How does a small helical protein hold on to a surface where aromatic rings and aliphatic side chains lie among charged groups and exposed backbone? It has to cover the greasy parts without crowding them, and leave the polar groups with partners. Our target is a PAS domain-containing protein, and our binder is a 63-residue minibinder. All the structures and binding effects here are computed, and none comes from a measurement.

The target: MKKITKLPAFIHTVDANDVLTDVNDHWLRFAQQNDAPHLTRQVVIGHSLWDFIAGFETPHLYKLMMQQVRQSQRRLVFTYRCDSPNFRRYMQMEIVPLAHQGLEYRNYLLREEPRDRVRLLDPTIGRNQELLMMCSWCNRVHCDNVWLPVEDAVKTLGLFALSELPQITHGICPDCALSFKNLT

The starting binder: MTPEERLAFRRRYGSRAASLLFGFKVGPLDLYTEEEVEAGFPMSEAMWRAYEIKRRMLRELLS

## Step 1: M1H

We begin at the binder's N-terminus, where Met1 rests against target Asp51. Swapped into the starting design, M1H leaves predicted binding about the same.

The histidine finds no steady partner, which suggests that the methionine contact is worth little. We keep the starting design.

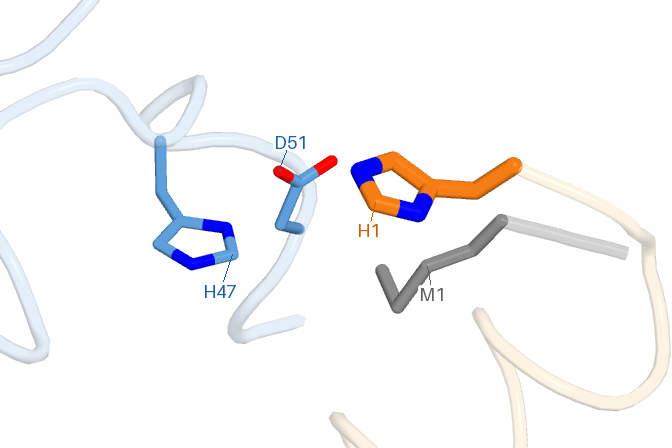
M1H near target His47 and Asp51, with the old side chain in gray, the new one in orange and target residues in blue. These views use one predicted model apiece and draw its polar contacts as dashes; the text follows the consensus of the predictions, so the two can differ.

## Step 2: L20A

In the binder's first helix, Leu20 lies against target Phe10, Trp27, Phe30 and Ala31. Following L20A, predicted affinity decreases relative to the starting design.

Alanine only grazes target Phe30 and Asn107. A methyl group is probably too short to cover this aromatic patch, so leucine stays.

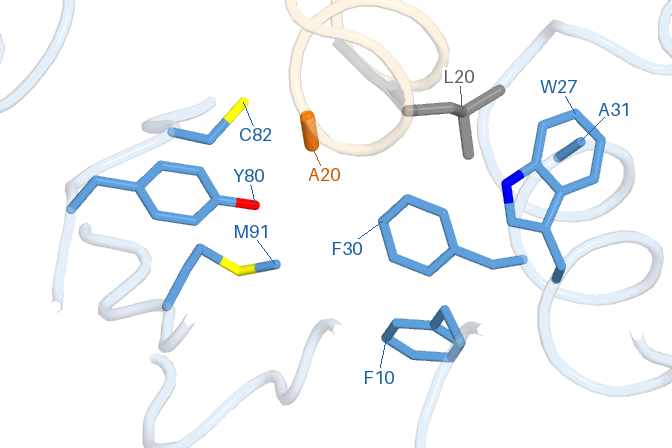
L20A with target Phe10, Trp27, Phe30 and Ala31.

## Step 3: F22L

Two residues along, binder Phe22 touches target Leu49, Trp50 and Ile53, as well as Tyr62, to which its backbone is hydrogen bonded. The predicted effect of F22L on binding is positive.

Leucine gives up target Leu49, picks up Tyr105 and keeps the rest, including the hydrogen bond. Nearby, binder Phe24 gains contact with target Pro59 and Tyr62. The smaller side chain may let this whole segment settle more comfortably. We carry F22L forward.

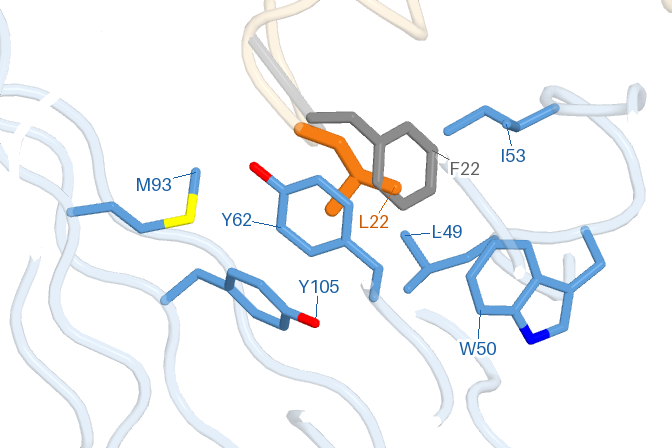
F22L among target Leu49, Trp50, Ile53, Tyr62 and Tyr105.

## Step 4: A17V

Binder Ala17, also in the first helix, touches target Phe52. When we evaluate A17V, it hurts modelled binding.

Valine keeps that contact and adds target Leu39, but binder Leu22 loses target Trp50, and binder Phe24 loses target Pro59. Valine branches close to the backbone and suits helices less well than alanine, so it may unsettle its neighbours. We keep alanine.

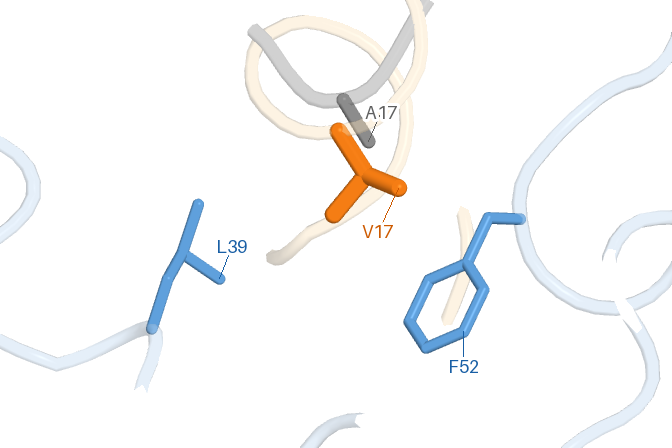
A17V beside target Leu39 and Phe52.

## Step 5: P28Y

Now to the loop after that helix, where binder Pro28 leans on target Gln167. If the binder takes on P28Y, its engagement with the target is predicted to be severely impaired.

Tyrosine retains the contact and even adds a backbone hydrogen bond with target Ile168, so its own contacts don't explain the loss. Perhaps proline's rigid ring organizes the loop, since binder Phe24 comes away from target Pro59 and Tyr62. Proline stays.

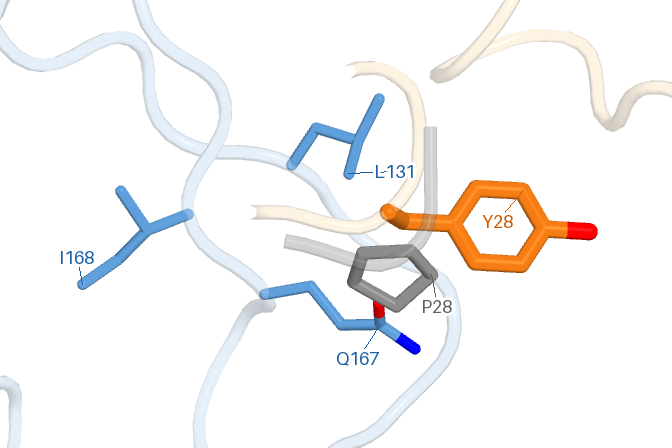
P28Y with target Leu131, Gln167 and Ile168.

## Step 6: L62F

Near the end of the binder's third helix, Leu62 touches target His60. Introduced into the best design so far, L62F boosts predicted binding.

The ring trades that histidine for target Leu61, Leu64 and Phe180. It plausibly reaches a hydrophobic patch that leucine misses. Binder Arg49 also gains a salt bridge with target Glu130, which may contribute. We carry L62F forward alongside F22L.

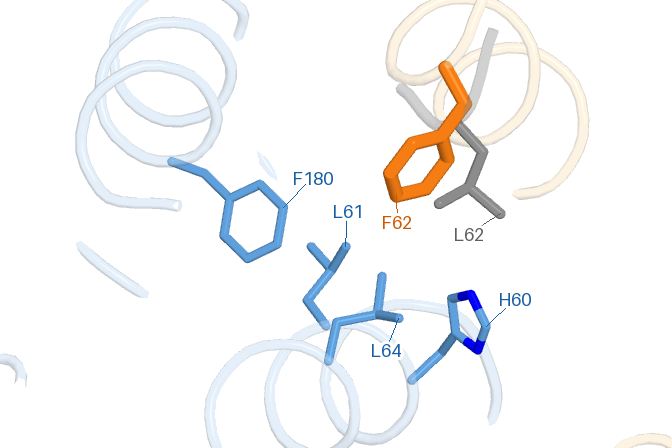
L62F with target His60, Leu61, Leu64 and Phe180.

## Step 7: G23F

Binder Gly23 sits just past the first helix, in faint contact with target Tyr80, Arg81, Cys82, Met93 and Ser136. After G23F, computed affinity falls far below that of the best design so far.

The ring finds plenty of company in target Phe10, Phe30, Tyr80, Cys82, Met91 and Asn107. Meanwhile, binder Leu22 loses target Trp50, and binder Arg16 loses its hydrogen bond to target Asp35. Fitting the ring in may displace the helix, or the turn may need glycine's backbone freedom. We keep glycine.

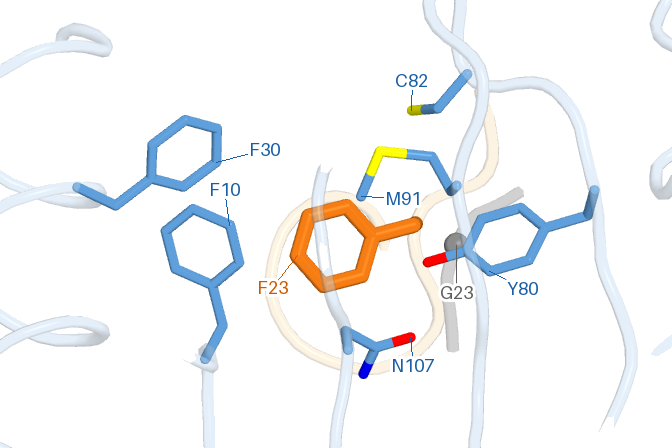
G23F among target Phe10, Phe30, Tyr80, Cys82, Met91 and Asn107.

## Step 8: L20H

We return to binder Leu20, now nestled against target Trp27, Phe30 and Ala31, with a hydrogen bond from its backbone to that tryptophan. The modelled effect of L20H on binding is strongly negative.

Histidine contacts target Cys82 instead, and the binder shifts on the target. Taken with the alanine result, this suggests that the position needs both bulk and hydrophobicity, and that an imidazole is too polar or poorly shaped for it. Leucine stays.

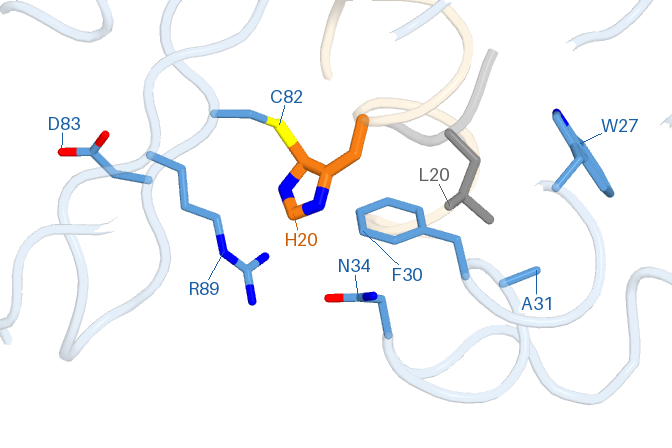
L20H with target Trp27, Phe30, Ala31 and Cys82.

## Step 9: F24A

From the binder's loop, Phe24 reaches target Ile53, Thr58, Pro59, Tyr62, Ser136 and His170. We evaluate F24A, and it hurts predicted binding badly.

Alanine loses target Pro59 and Tyr62 and only brushes the others. The ring appears to bridge parts of the target that are far apart in sequence, and removing it probably leaves a cavity. We keep phenylalanine.

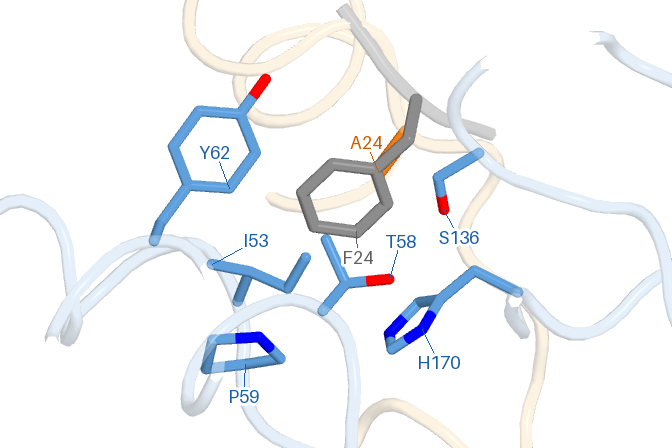
F24A among target Ile53, Thr58, Pro59, Tyr62, Ser136 and His170.

## Step 10: G27V

Further along the loop, binder Gly27 makes a backbone-to-backbone hydrogen bond with target Ile168. If the binder takes on G27V, its engagement is expected to be greatly weakened.

That bond disappears, and valine merely skims target Ile168 and His170. Binder Phe24 also loses target Tyr62 and Ser136. Glycine can adopt backbone angles that valine resists, and the pairing may depend on them. Glycine stays.

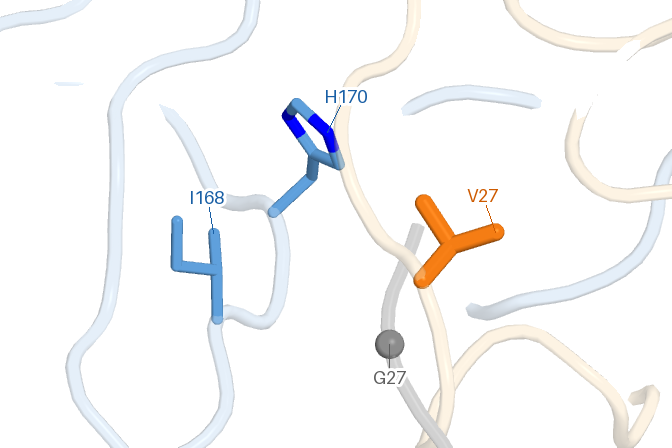
G27V beside target Ile168 and His170.

## Step 11: L58F

Back in the third helix, binder Leu58 lies against target Phe56 and His60. Swapped into the best design so far, L58F strengthens computed binding.

Phenylalanine keeps both partners and adds target Glu57, Leu61 and Ile172. It sits a helical turn from binder Phe62, so the rings probably form a continuous hydrophobic face. Further away, binder Ser44 gains hydrogen bonds with target Gln129. We carry L58F forward with F22L and L62F.

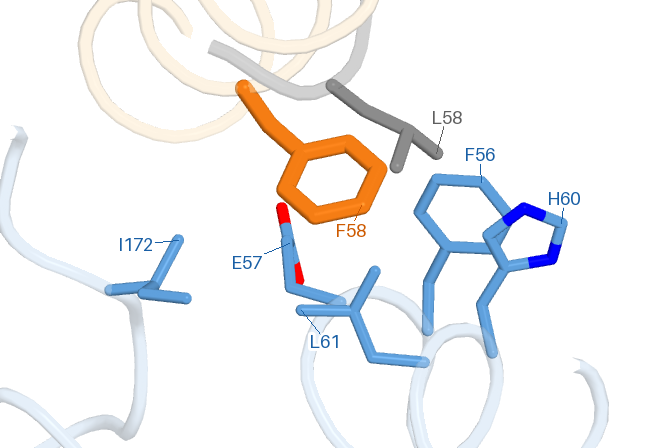
L58F with target Phe56, Glu57, His60, Leu61 and Ile172.

## Step 12: R16A

In the first helix, binder Arg16 forms a salt bridge with target Asp35, hydrogen bonds to its backbone, and touches target Ala36 and His38. Following R16A, predicted affinity is roughly maintained.

Alanine gives all this up and contacts target Leu39. Why so little cost? A salt bridge must compete with water, and holding a long side chain still costs entropy, so the net benefit may be small. With no clear gain, we keep arginine.

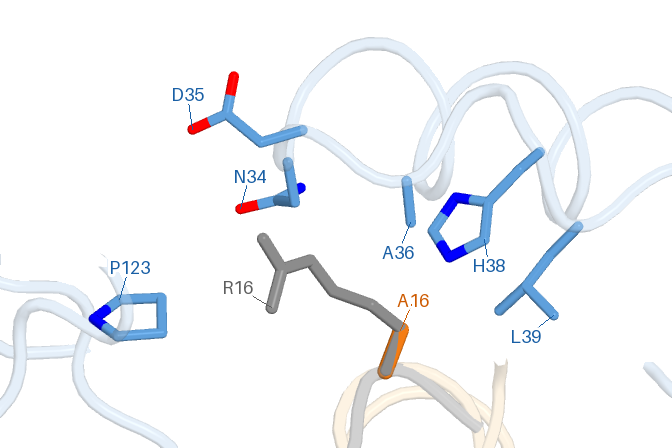
R16A near target Asp35, Ala36, His38 and Leu39.

## Step 13: M47E

Early in the third helix, binder Met47 fits against target Gln129, Glu130, Leu131 and Gln167. The computed effect of M47E on binding is sharply negative.

Of those partners, glutamate retains only Leu131. The mutation puts a negative charge by a hydrophobic side chain and near target Glu130, so both the cost of shedding water and charge repulsion are plausible causes. Methionine stays.

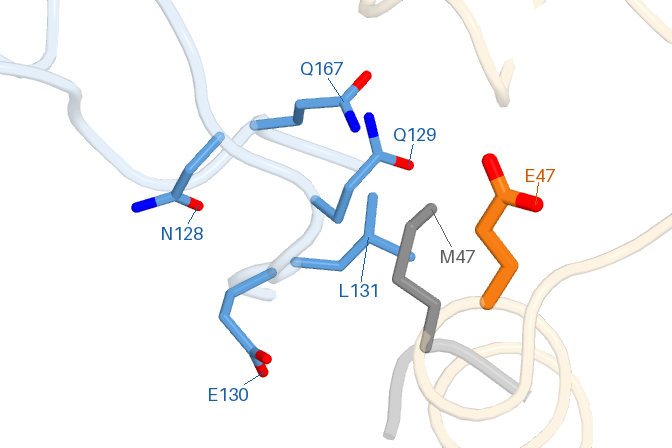
M47E with target Gln129, Glu130, Leu131 and Gln167.

## Step 14: L22I

We revisit binder Leu22, which touches target Trp50, Ile53, Tyr62 and Tyr105 and retains the backbone hydrogen bond to Tyr62. On evaluation, L22I does great harm to modelled binding.

Isoleucine holds only target Ile53 and Tyr62, and the hydrogen bond goes, as does the one between binder Gly27 and target Ile168. The atoms are the same, so shape is the likely cause. Leucine and phenylalanine both branch further from the backbone than isoleucine does. We keep leucine.

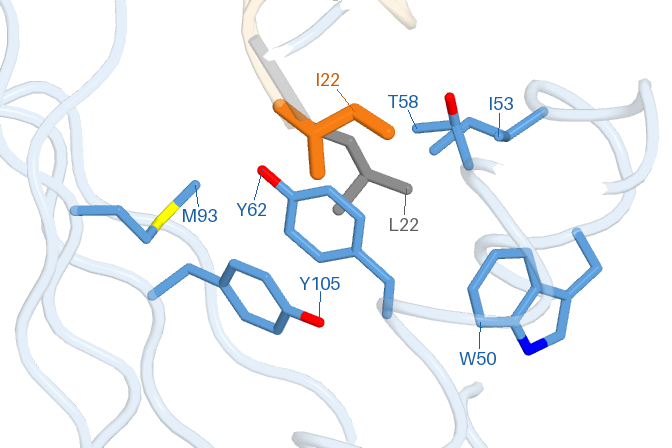
L22I among target Trp50, Ile53, Tyr62 and Tyr105.

## Step 15: F62I

Binder Phe62, in the third helix, now meets target Leu61, Ile172, Ala177, Phe180 and Lys181. If the binder takes on F62I, its engagement is predicted to be impaired.

Isoleucine makes only glancing contact with target His60, Leu61 and Lys181. Like the original leucine, it seems to lack the reach to cover this patch. Phenylalanine stays.

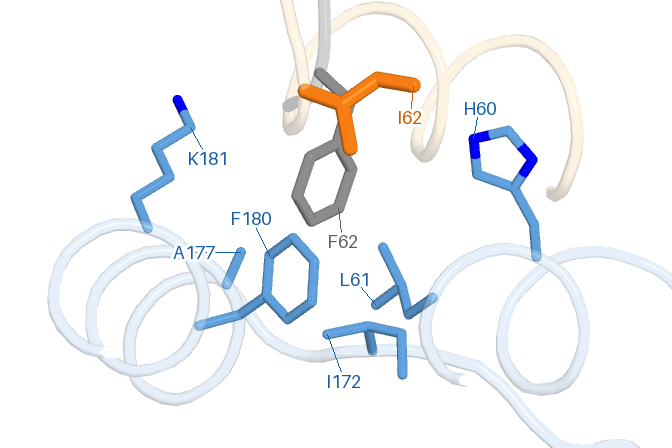
F62I with target His60, Leu61, Ile172, Ala177, Phe180 and Lys181.

## What this target wants

The best design overall carries F22L, L58F and L62F. Its predicted binding is far better than that of the starting design, and its interface is modelled with confidence.

Its sequence: MTPEERLAFRRRYGSRAASLLLGFKVGPLDLYTEEEVEAGFPMSEAMWRAYEIKRRMFRELFS

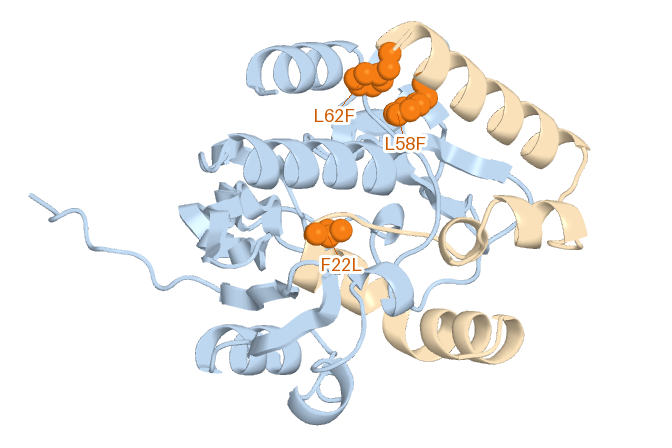
The final complex, with the target in pale blue, the binder in pale orange and the side chains from F22L, L58F and L62F as orange spheres.

The predictions favor well-fitted hydrophobic side chains on the binder's first and third helices. In the first, that means leucine at 20, against target Trp27 and Phe30, and leucine at 22, against target Trp50, Tyr62 and Tyr105. In the third, it means phenylalanines at 58 and 62, together covering target Leu61, Ile172 and Phe180, and methionine over glutamate at 47. In the binder's loop, they favor a ring at 24, with Gly23, Gly27 and Pro28 left in place, probably to preserve its shape. Binder Met1 and Arg16 each tolerate the replacement tried.

The predictions argue against shrinking binder positions 20, 24 or 62, placing polar groups at 20 or 47, and branching next to the backbone at 17, 22 or 27. They also caution against bulk for its own sake. At 17, 23 and 28, larger residues find new contacts, yet predicted binding gets worse.